The starting design is a nanobody modelled against a DUF3168 domain-containing protein from Micromonosporaceae, with all three of its binding loops (CDR1, CDR2 and CDR3) touching a site made mostly of beta strands.

Target sequence: MIREHADAVLALLRAAPGTTALTVYDGAVAEDPVTGRSKPPPYALVYFADADPEEPDSRPLSARPARYVLRAYVHSVGLTATASRSVAERVRAALLNVRPTVAGRQCWPIRREDGQPPQRDDSTGSPVMDRVDVYRLESEPA

Starting nanobody: QVQLQESGGGLVQAGGSLRLSCAASGNTYHLYLMGWYRQAPGKEREFVAAIMRLGDTYYADSVKGRFTISRDNAKNTVYLQMNSLKPEDTAVYYCASGLRQYWGQGTQVTVSS

Backbone model:
């Protein structure tokens, strides 16, 4: 189930509003095969995980439908904090409050669950700024 | 400004277990993604496992089912429980945070046949 939901999130990100395409990586940034260095920003790098549906729900247990939960950990990466924030704003515009289409599922609007501000990544001597935002997608059988 | 210190490495027989720890200090509020990498002599450093602040985990195929990553956010510490160890798991194990932004000094794991 994770693949269909992750594909829907990736499609939304790749269609993000703006005059230039947003570079989106799923789980790994492309690297130069000679140097091993990561491709330069700007980009969004996403890690997916399904979450435990045990999380609190105000509905009685007997009335809970078969809920599926996906988390998307979106790293918005730029050469500066401003560039990282610009990627994050495009990610937010693409995902927040959007109801994705997943075949056979009824999806809720995507919510932002958590995050951290941009922090420096200088592992290669070419520092980048890495902001994390966590988006939550929920679905039930259609 | 994050400092990472690994511990728990050593010599173990094949089939045995070890638990590695990685204590983080400094500006630890932003340790969203933490992970373990390893490097065997003459080989490239390779991904082993990672864990997000919210508890979601990721594993290399070569260690799935044998290794378990966990974290204690109150102690800013990440653990790697390594079970069913094989000689090919012999390597220096490194703790890392972020997109490889901060690294520990490494701890040696040696698995004898």
């Amino acid at each position: 189930m994770i693949r269909e939901h992750a594909d829907a999130v990736l499609a939304l990100l790749r269609a993000a509003p703006g005059t230039t395409a947003l570079t989106v990586y799923d789980g790994a940034v492309a690297e130069d095969p000679v140097t091993g260095r990561s491709k330069p920003p700007p980009y969004a790098l996403v890690y997916f995980a399904d979450a435990d549906p045990e999380e609190p729900d105000s509905r009685p247990l007997s009335a809970r439908p078969a809920r599926y939960v996906l988390r998307a950990y979106v790293h918005s990466v730029g050469l500066t904090a401003t560039a990282s924030r610009s990627v994050a704003e495009r990610v937010r515009a693409a995902l927040l409050n959007v109801r994705p289409t997943v075949a056979g599922r009824q999806c809720w609007p995507i919510r932002r669950e958590d995050g951290q501000p941009p922090q420096r990544d200088d592992s290669t001597g070419s520092p980048v700024m890495d902001r994390v935002d966590v988006y939550r997608l929920e679905s039930e059988p259609a | 400004q994050v400092q990472l210190q690994e511990s728990g490495g050593g010599l173990v027989q094949a089939g045995g277990s070890l638990r590695l720890s990685c204590a983080a200090s400094g500006n630890t509020y932003h340790l969203y993604l933490m992970g373990w990498y390893r490097q065997a002599p003459g080989k490239e450093r390779e991904f082993v496992a990672a864990i997000m602040r919210l508890g979601d985990t990721y594993y290399a195929d070569s260690v799935k089912g044998r290794f378990t990553i966990s974290r204690d956010n109150a102690k800013n510490t990440v653990y790697l429980q390594m079970n069913s160890l094989k000689p090919e798991d012999t390597a220096v194990y490194y703790c890392a945070s972020g997109l490889r932004q901060y690294w520990g000094q490494g701890t040696q794991v040696t698995v004898s046949s």

Residues are numbered sequentially along each chain, without an antibody numbering scheme. All structures here are computed, and each change in binding reflects a model's judgment of the interface rather than a measurement.

CDR1 rests Tyr32 on the target's strands, while CDR2 gathers around the target's Tyr73 and forms salt bridges to its Arg71 and Asp114. CDR3 sets Leu99 against the target's His75 and extends toward its Glu31 and Ser123. Each variant is built on the baseline, the best design so far, and compared with it.

## Variant 1: L54S

With L54S, the predicted association of this binder with the target deteriorates sharply. The binder's Leu54, in CDR2, lies against the target's Arg71, Tyr73, Asp114 and Val134. The model cannot place the serine variant reliably, so there are no new contacts to inspect. Serine is small and polar, and probably leaves bare a patch that leucine covers well. Leu54 stays.

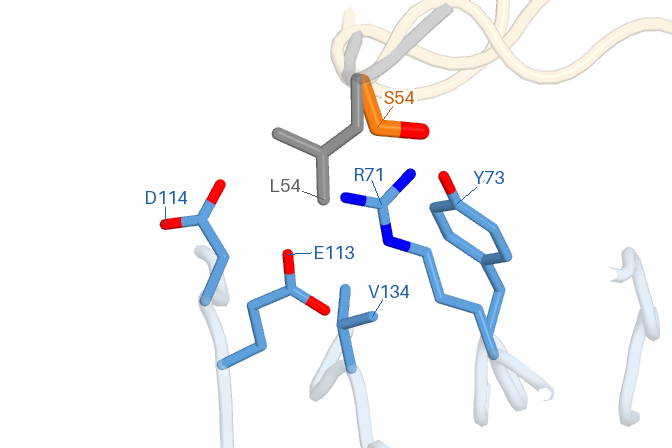
L54S laid onto the earlier pose near Arg71, Tyr73, Asp114 and Val134, with the old side chain in gray, the new one in orange and target residues in blue. These views use one predicted model apiece and draw its polar contacts as dashes; the text counts only contacts that most of the models share.

## Variant 2: L99Q

What L99Q does, basically, is reduce predicted binding. Leu99 in the binder's CDR3 nestles against the target's Leu45, His75 and Asp130, and with glutamine there the binder's position becomes uncertain. Glutamine has enough reach, but its polar amide is presumably a poorer partner for a leucine and a histidine ring. The baseline is unchanged.

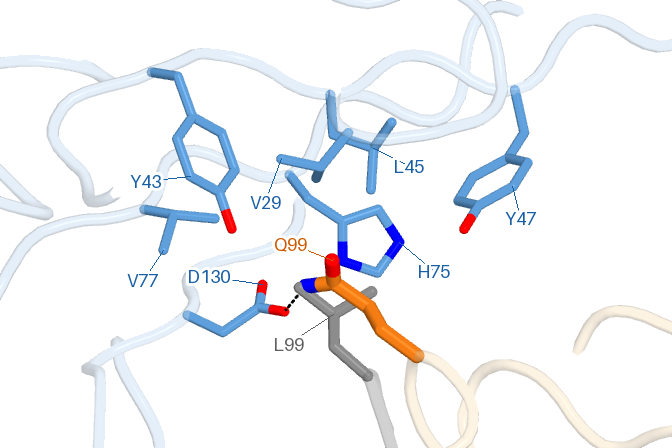
L99Q, with target residues including Leu45, His75, Val77 and Asp130.

## Variant 3: D56S

D56S is likely a setback for predicted binding. The binder's Asp56, in CDR2, forms a salt bridge with the target's Arg71, hydrogen-bonds to Tyr73 and touches Ala49. No dependable pose emerges for the variant. Serine can still make hydrogen bonds, but it is shorter and uncharged, which suggests that the reach and charge of aspartate matter beside Arg71. Asp56 is kept.

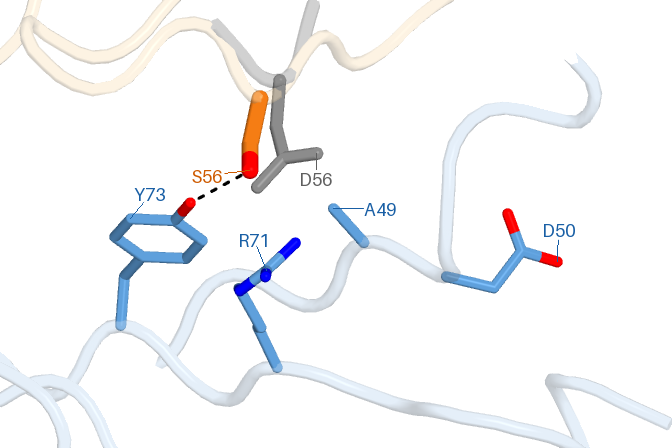
D56S beside the target's Ala49, Asp50, Arg71 and Tyr73.

## Variant 4: M52I and L54E

With M52I and L54E together, the modelled association becomes much weaker. In the baseline, the binder's Met52 lies across the target's Tyr47 and Tyr73, next to the patch covered by Leu54. The double variant has no trustworthy placement. Branched isoleucine may fit the rings less well than flexible methionine, and glutamate would bring negative charge close to the target's Asp114. Either could be responsible, and neither is adopted.

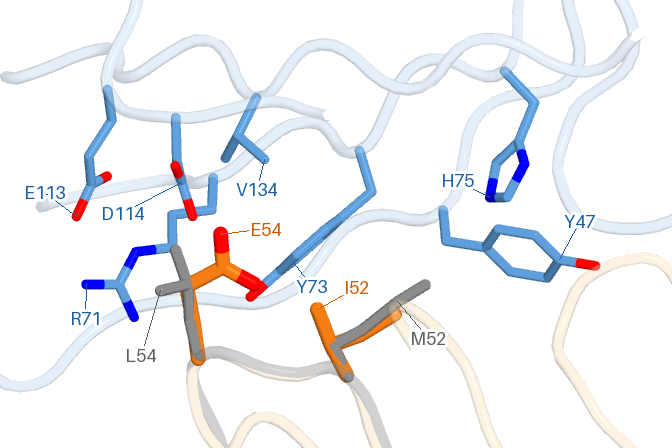
M52I and L54E overlaid on the earlier pose, near the target's Tyr47, Arg71, Tyr73 and Asp114.

## Variant 5: Y32T and L99N

Combining Y32T with L99N cuts predicted binding severely. The binder's Tyr32 spreads over the target's Tyr73, Gln116, Val132 and Val134 and hydrogen-bonds to Asp114, a span that threonine is too short to cover. Asparagine at 99, like glutamine earlier, puts an amide where leucine meets the target's Leu45. The model settles on no clear arrangement, and the two effects cannot be separated. Both substitutions are dropped.

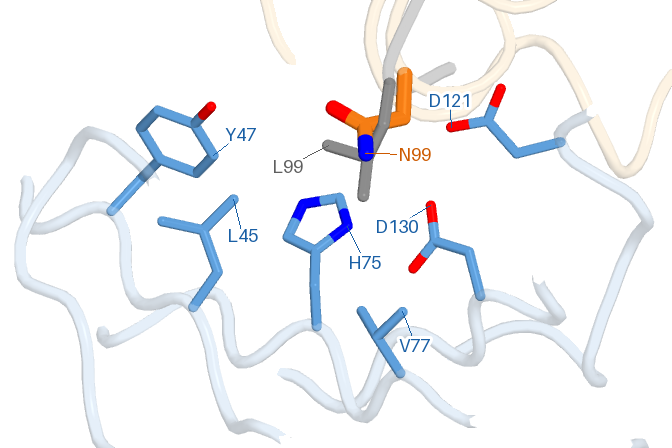
L99N overlaid on the earlier pose, near the target's Leu45, His75, Val77 and Asp130.

## Variant 6: R53I

R53I is likely a large improvement in predicted binding. Arg53 in the binder's CDR2 forms a salt bridge with the target's Asp114, whereas isoleucine only grazes that residue. The whole binder also shifts. Its Tyr29 now meets the target's Gln116, its Arg100 reaches Val34, and its Tyr32 leaves Tyr73 while gaining a hydrogen bond to the backbone of Gly115.

Since isoleucine itself contributes so little contact, the benefit probably comes from this repositioning. A salt bridge can look valuable while holding a binder in a less favorable pose. R53I joins the baseline.

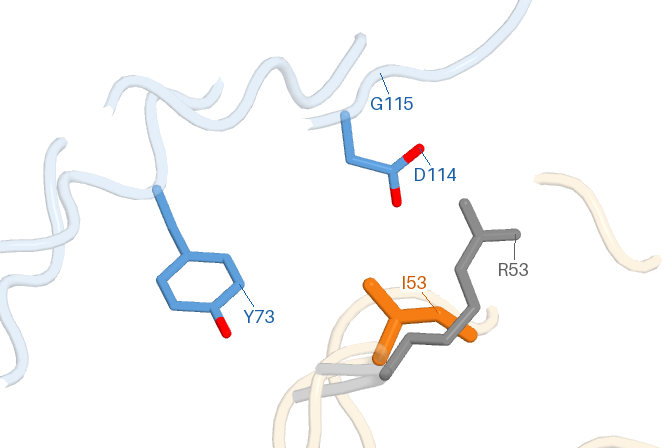
R53I with the target's Tyr73, Asp114 and Gly115.

## Variant 7: Q101R

With Q101R, the computed association falls off steeply. In the current baseline, Gln101 in the binder's CDR3 leans on the target's Pro127. Arginine is longer and positively charged, and the model is unsure where this variant sits. That modest original contact does not explain so large a loss. The baseline keeps glutamine.

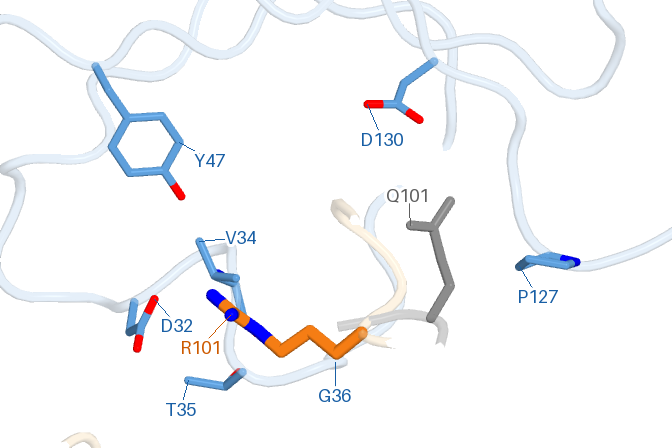
Q101R overlaid on the earlier pose, with target residues including Asp32, Val34 and Pro127.

## Variant 8: Y32F

What Y32F does is greatly reduce expected binding. The binder's Tyr32 hydrogen-bonds to the target's Asp114 and to the backbone of Gly115. Phenylalanine, which lacks only the hydroxyl, still touches Gln116 and Val132 and picks up Tyr73, but makes neither bond.

The pose moves as well. The binder's Tyr102 gains contact with the target's Ser123, but its Tyr29, Leu33 and Leu54 lose interactions. The hydroxyl appears to help fix the binder in place, so Tyr32 remains.

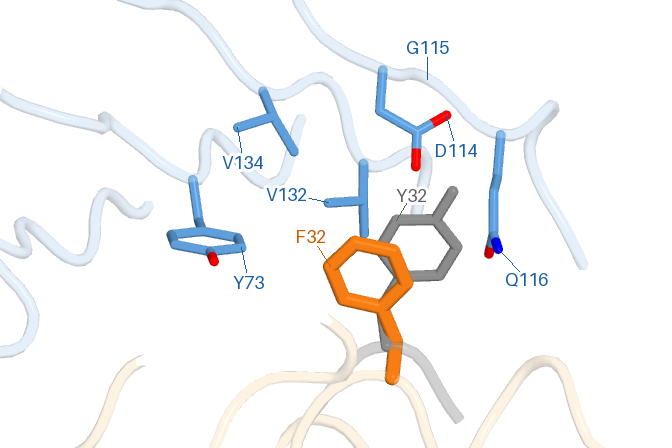
Y32F among the target's Tyr73, Asp114, Gly115, Gln116 and Val132.

## Variant 9: M52R

M52R is likely a major setback for modelled binding. The binder's Met52 offers a flexible, nonpolar chain to the target's Tyr47 and Tyr73, and replacing it leaves the pose unresolved. Arginine can interact well with aromatic rings, but here its bulky, charged tip may be hard to accommodate. The baseline retains methionine.

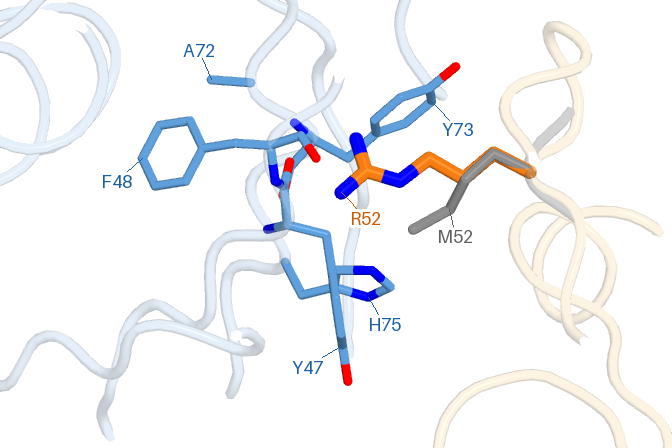
M52R overlaid on the earlier pose, near the target's Tyr47, Tyr73 and His75.

## Variant 10: Y29F

With Y29F, the predicted association worsens considerably. Tyr29 in the binder's CDR1 lies against the target's Gln116 and Gln119, and its backbone hydrogen-bonds to Gln116. Phenylalanine could in principle do all of this, yet the variant cannot be positioned with any certainty. The contacts do not account for the result, and Tyr29 stays.

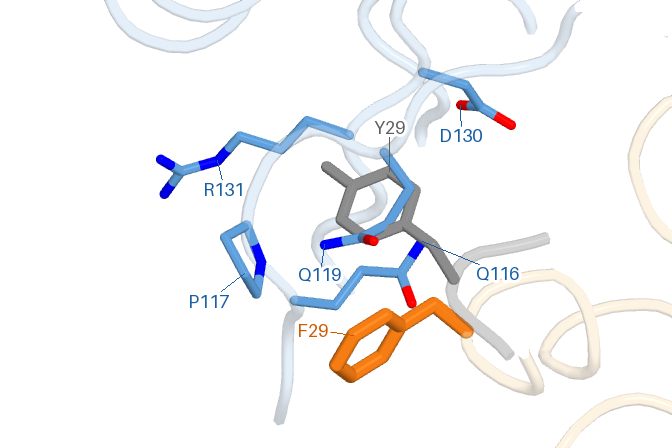
Y29F with target residues including Gln116, Pro117 and Gln119.

## Variant 11: H30R and Q101R

Together, H30R and Q101R give predicted binding a large boost. His30 in the binder's CDR1 only brushes the target's Gln116 and Asp130, while Arg30 lies along Gln116 and forms a salt bridge with Asp114. Arg101 trades the glutamine's contact with the target's Pro127 for one with Pro33 and a hydrogen bond to the backbone of Val29.

The pose shifts again. The binder's Tyr32 regains the target's Tyr73 and Val134, and the backbone of its Gln1 bonds to Asp122. Meanwhile its Tyr29 lets go of Gln116, and its Leu33 leaves His75.

Q101R alone scores far below this same baseline, so adding H30R turns the prediction around, perhaps by favoring a pose in which Arg101 finds partners. H30R is never tried alone, so we cannot tell whether it needs Arg101. Both enter the baseline.

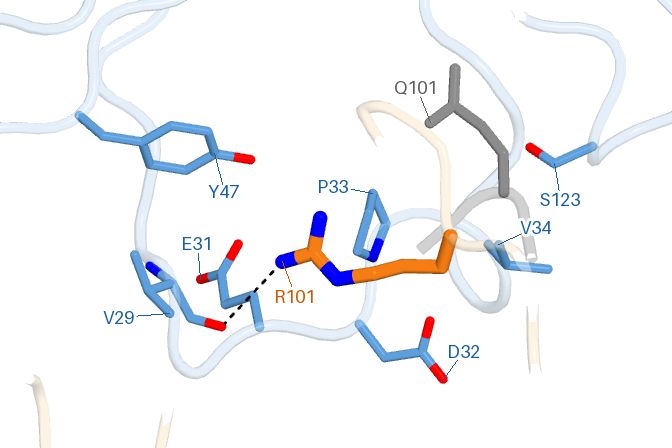
Q101R, with the old binder laid onto the new pose, near the target's Val29, Glu31, Asp32 and Pro33.

## Variant 12: Y32W

Y32W is likely a substantial step back in predicted binding. Tryptophan covers the same target surface as the binder's Tyr32, including Tyr73, Val132 and Val134. However, it exchanges the hydrogen bonds to Asp114 and Gly115 for one to Gln116. Elsewhere, the binder's Gln1, Arg30 and Phe47 lose contacts. As with phenylalanine, aromatic bulk seems insufficient without tyrosine's particular hydrogen bonds. The substitution is set aside.

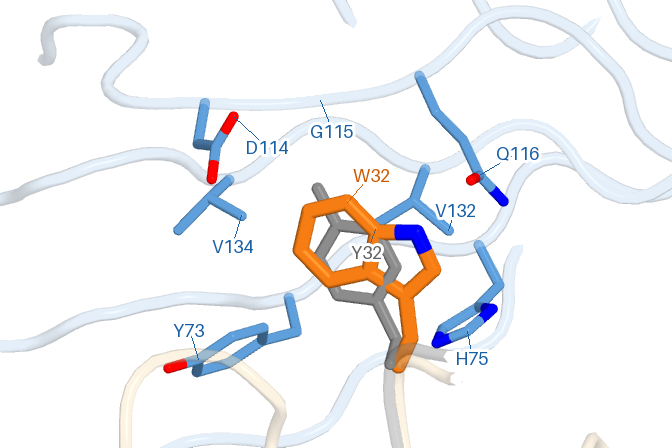
Y32W among the target's Tyr73, Asp114, Gly115, Gln116, Val132 and Val134.

## Variant 13: Y32S

With Y32S, the modelled association weakens drastically, and no convincing pose remains. Serine keeps a hydroxyl at binder position 32 but removes the ring that covers the target's Val132 and Val134 and carries that hydroxyl out toward Asp114. Taken with the aromatic substitutions, this suggests the site needs ring and hydroxyl together. The baseline stands.

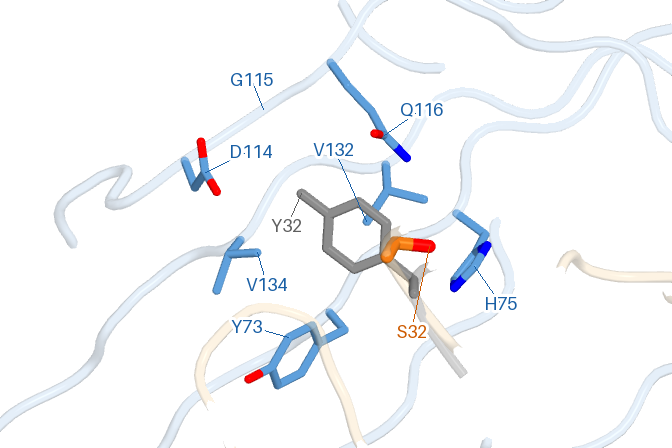
Y32S with the target's Tyr73, Asp114, Gly115, Val132 and Val134.

## Variant 14: R100F and Y102F

What R100F and Y102F do as a pair is reduce predicted binding heavily. In the binder's CDR3, Arg100 hydrogen-bonds to the target's Tyr43 and the backbones of Lys39 and Ser126, while Tyr102 bonds to both the side chain and backbone of Asp122.

Phe100 merely rests against the target's Val29, and Phe102 hardly reaches the stretch from Asp121 to Ser123. The binder's Leu99 gains some contact with Asp121, but its Gln1, Phe47 and Tyr58 lose interactions. Stripping out the polar network is the probable cause, though the share of each substitution is unknown. Neither is carried forward.

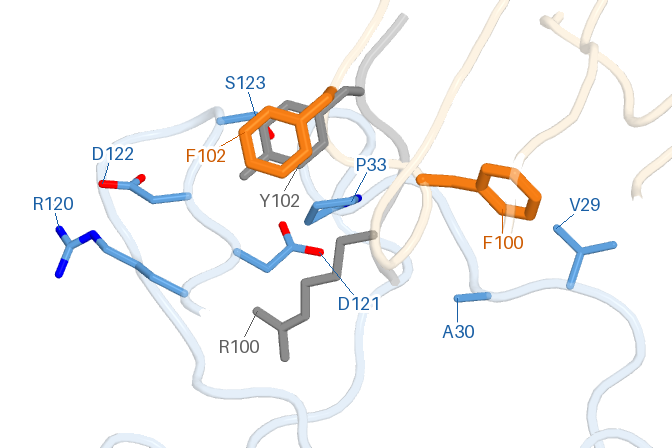
R100F and Y102F, with target residues including Val29, Asp121, Asp122 and Ser123.

## Variant 15: Y29F and Y32W

Pairing Y29F with Y32W is likely a serious setback for computed binding. In this baseline, the binder's Tyr29 touches the target's Gln119, and its Tyr32 bonds to Asp114 and Gly115. Changing both leaves the binder's placement in doubt. Each substitution has fared badly alone, Y29F on an earlier baseline, and combining them brings no rescue. Both tyrosines stay.

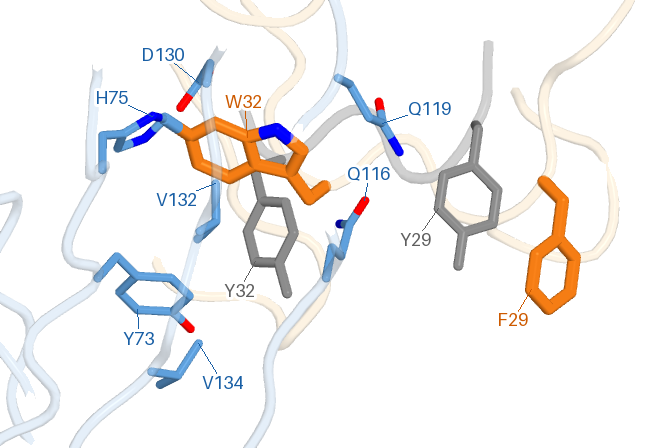
Y29F and Y32W with target residues including Tyr73, Gln116, Gln119 and Val132.

## What this target wants

The best design overall is variant 11, which carries H30R, R53I and Q101R. It has a confidently modelled interface and is predicted to bind far better than the start.

Final nanobody: QVQLQESGGGLVQAGGSLRLSCAASGNTYRLYLMGWYRQAPGKEREFVAAIMILGDTYYADSVKGRFTISRDNAKNTVYLQMNSLKPEDTAVYYCASGLRRYWGQGTQVTVSS

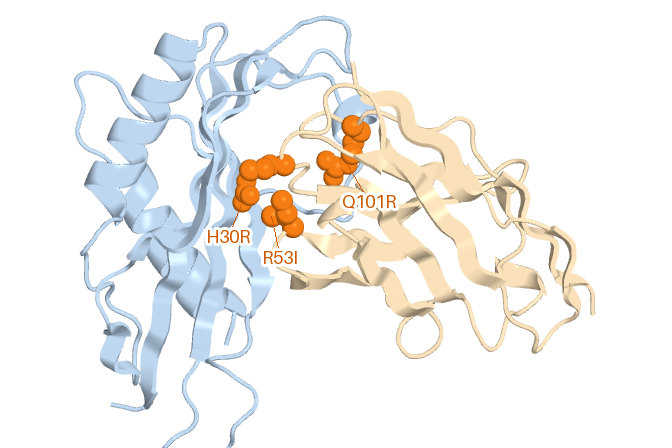
The whole final complex, with the target in pale blue, the binder in pale orange and the side chains that differ from the start as orange spheres.

The predictions favor tyrosine at binder position 32, with its ring over the target's Val132 and Val134 and hydrogen bonds to Asp114 and Gly115. Around the target's Tyr73, they favor nonpolar Met52 and Leu54, plus acidic Asp56 facing Arg71. They prefer isoleucine to arginine at 53, and support arginine at 101 only alongside Arg30, which bridges to the target's Asp114.

In CDR3, the model prefers nonpolar Leu99 against the target's His75, followed by hydrogen-bonding side chains at 100 and 102, although those two are tested only together. It also prefers tyrosine at 29, for reasons the contacts leave unclear. The changes it disfavors are shrinking or adding polarity to the nonpolar contact residues, removing the charge at 56, and giving up the tyrosine hydroxyls that meet the target.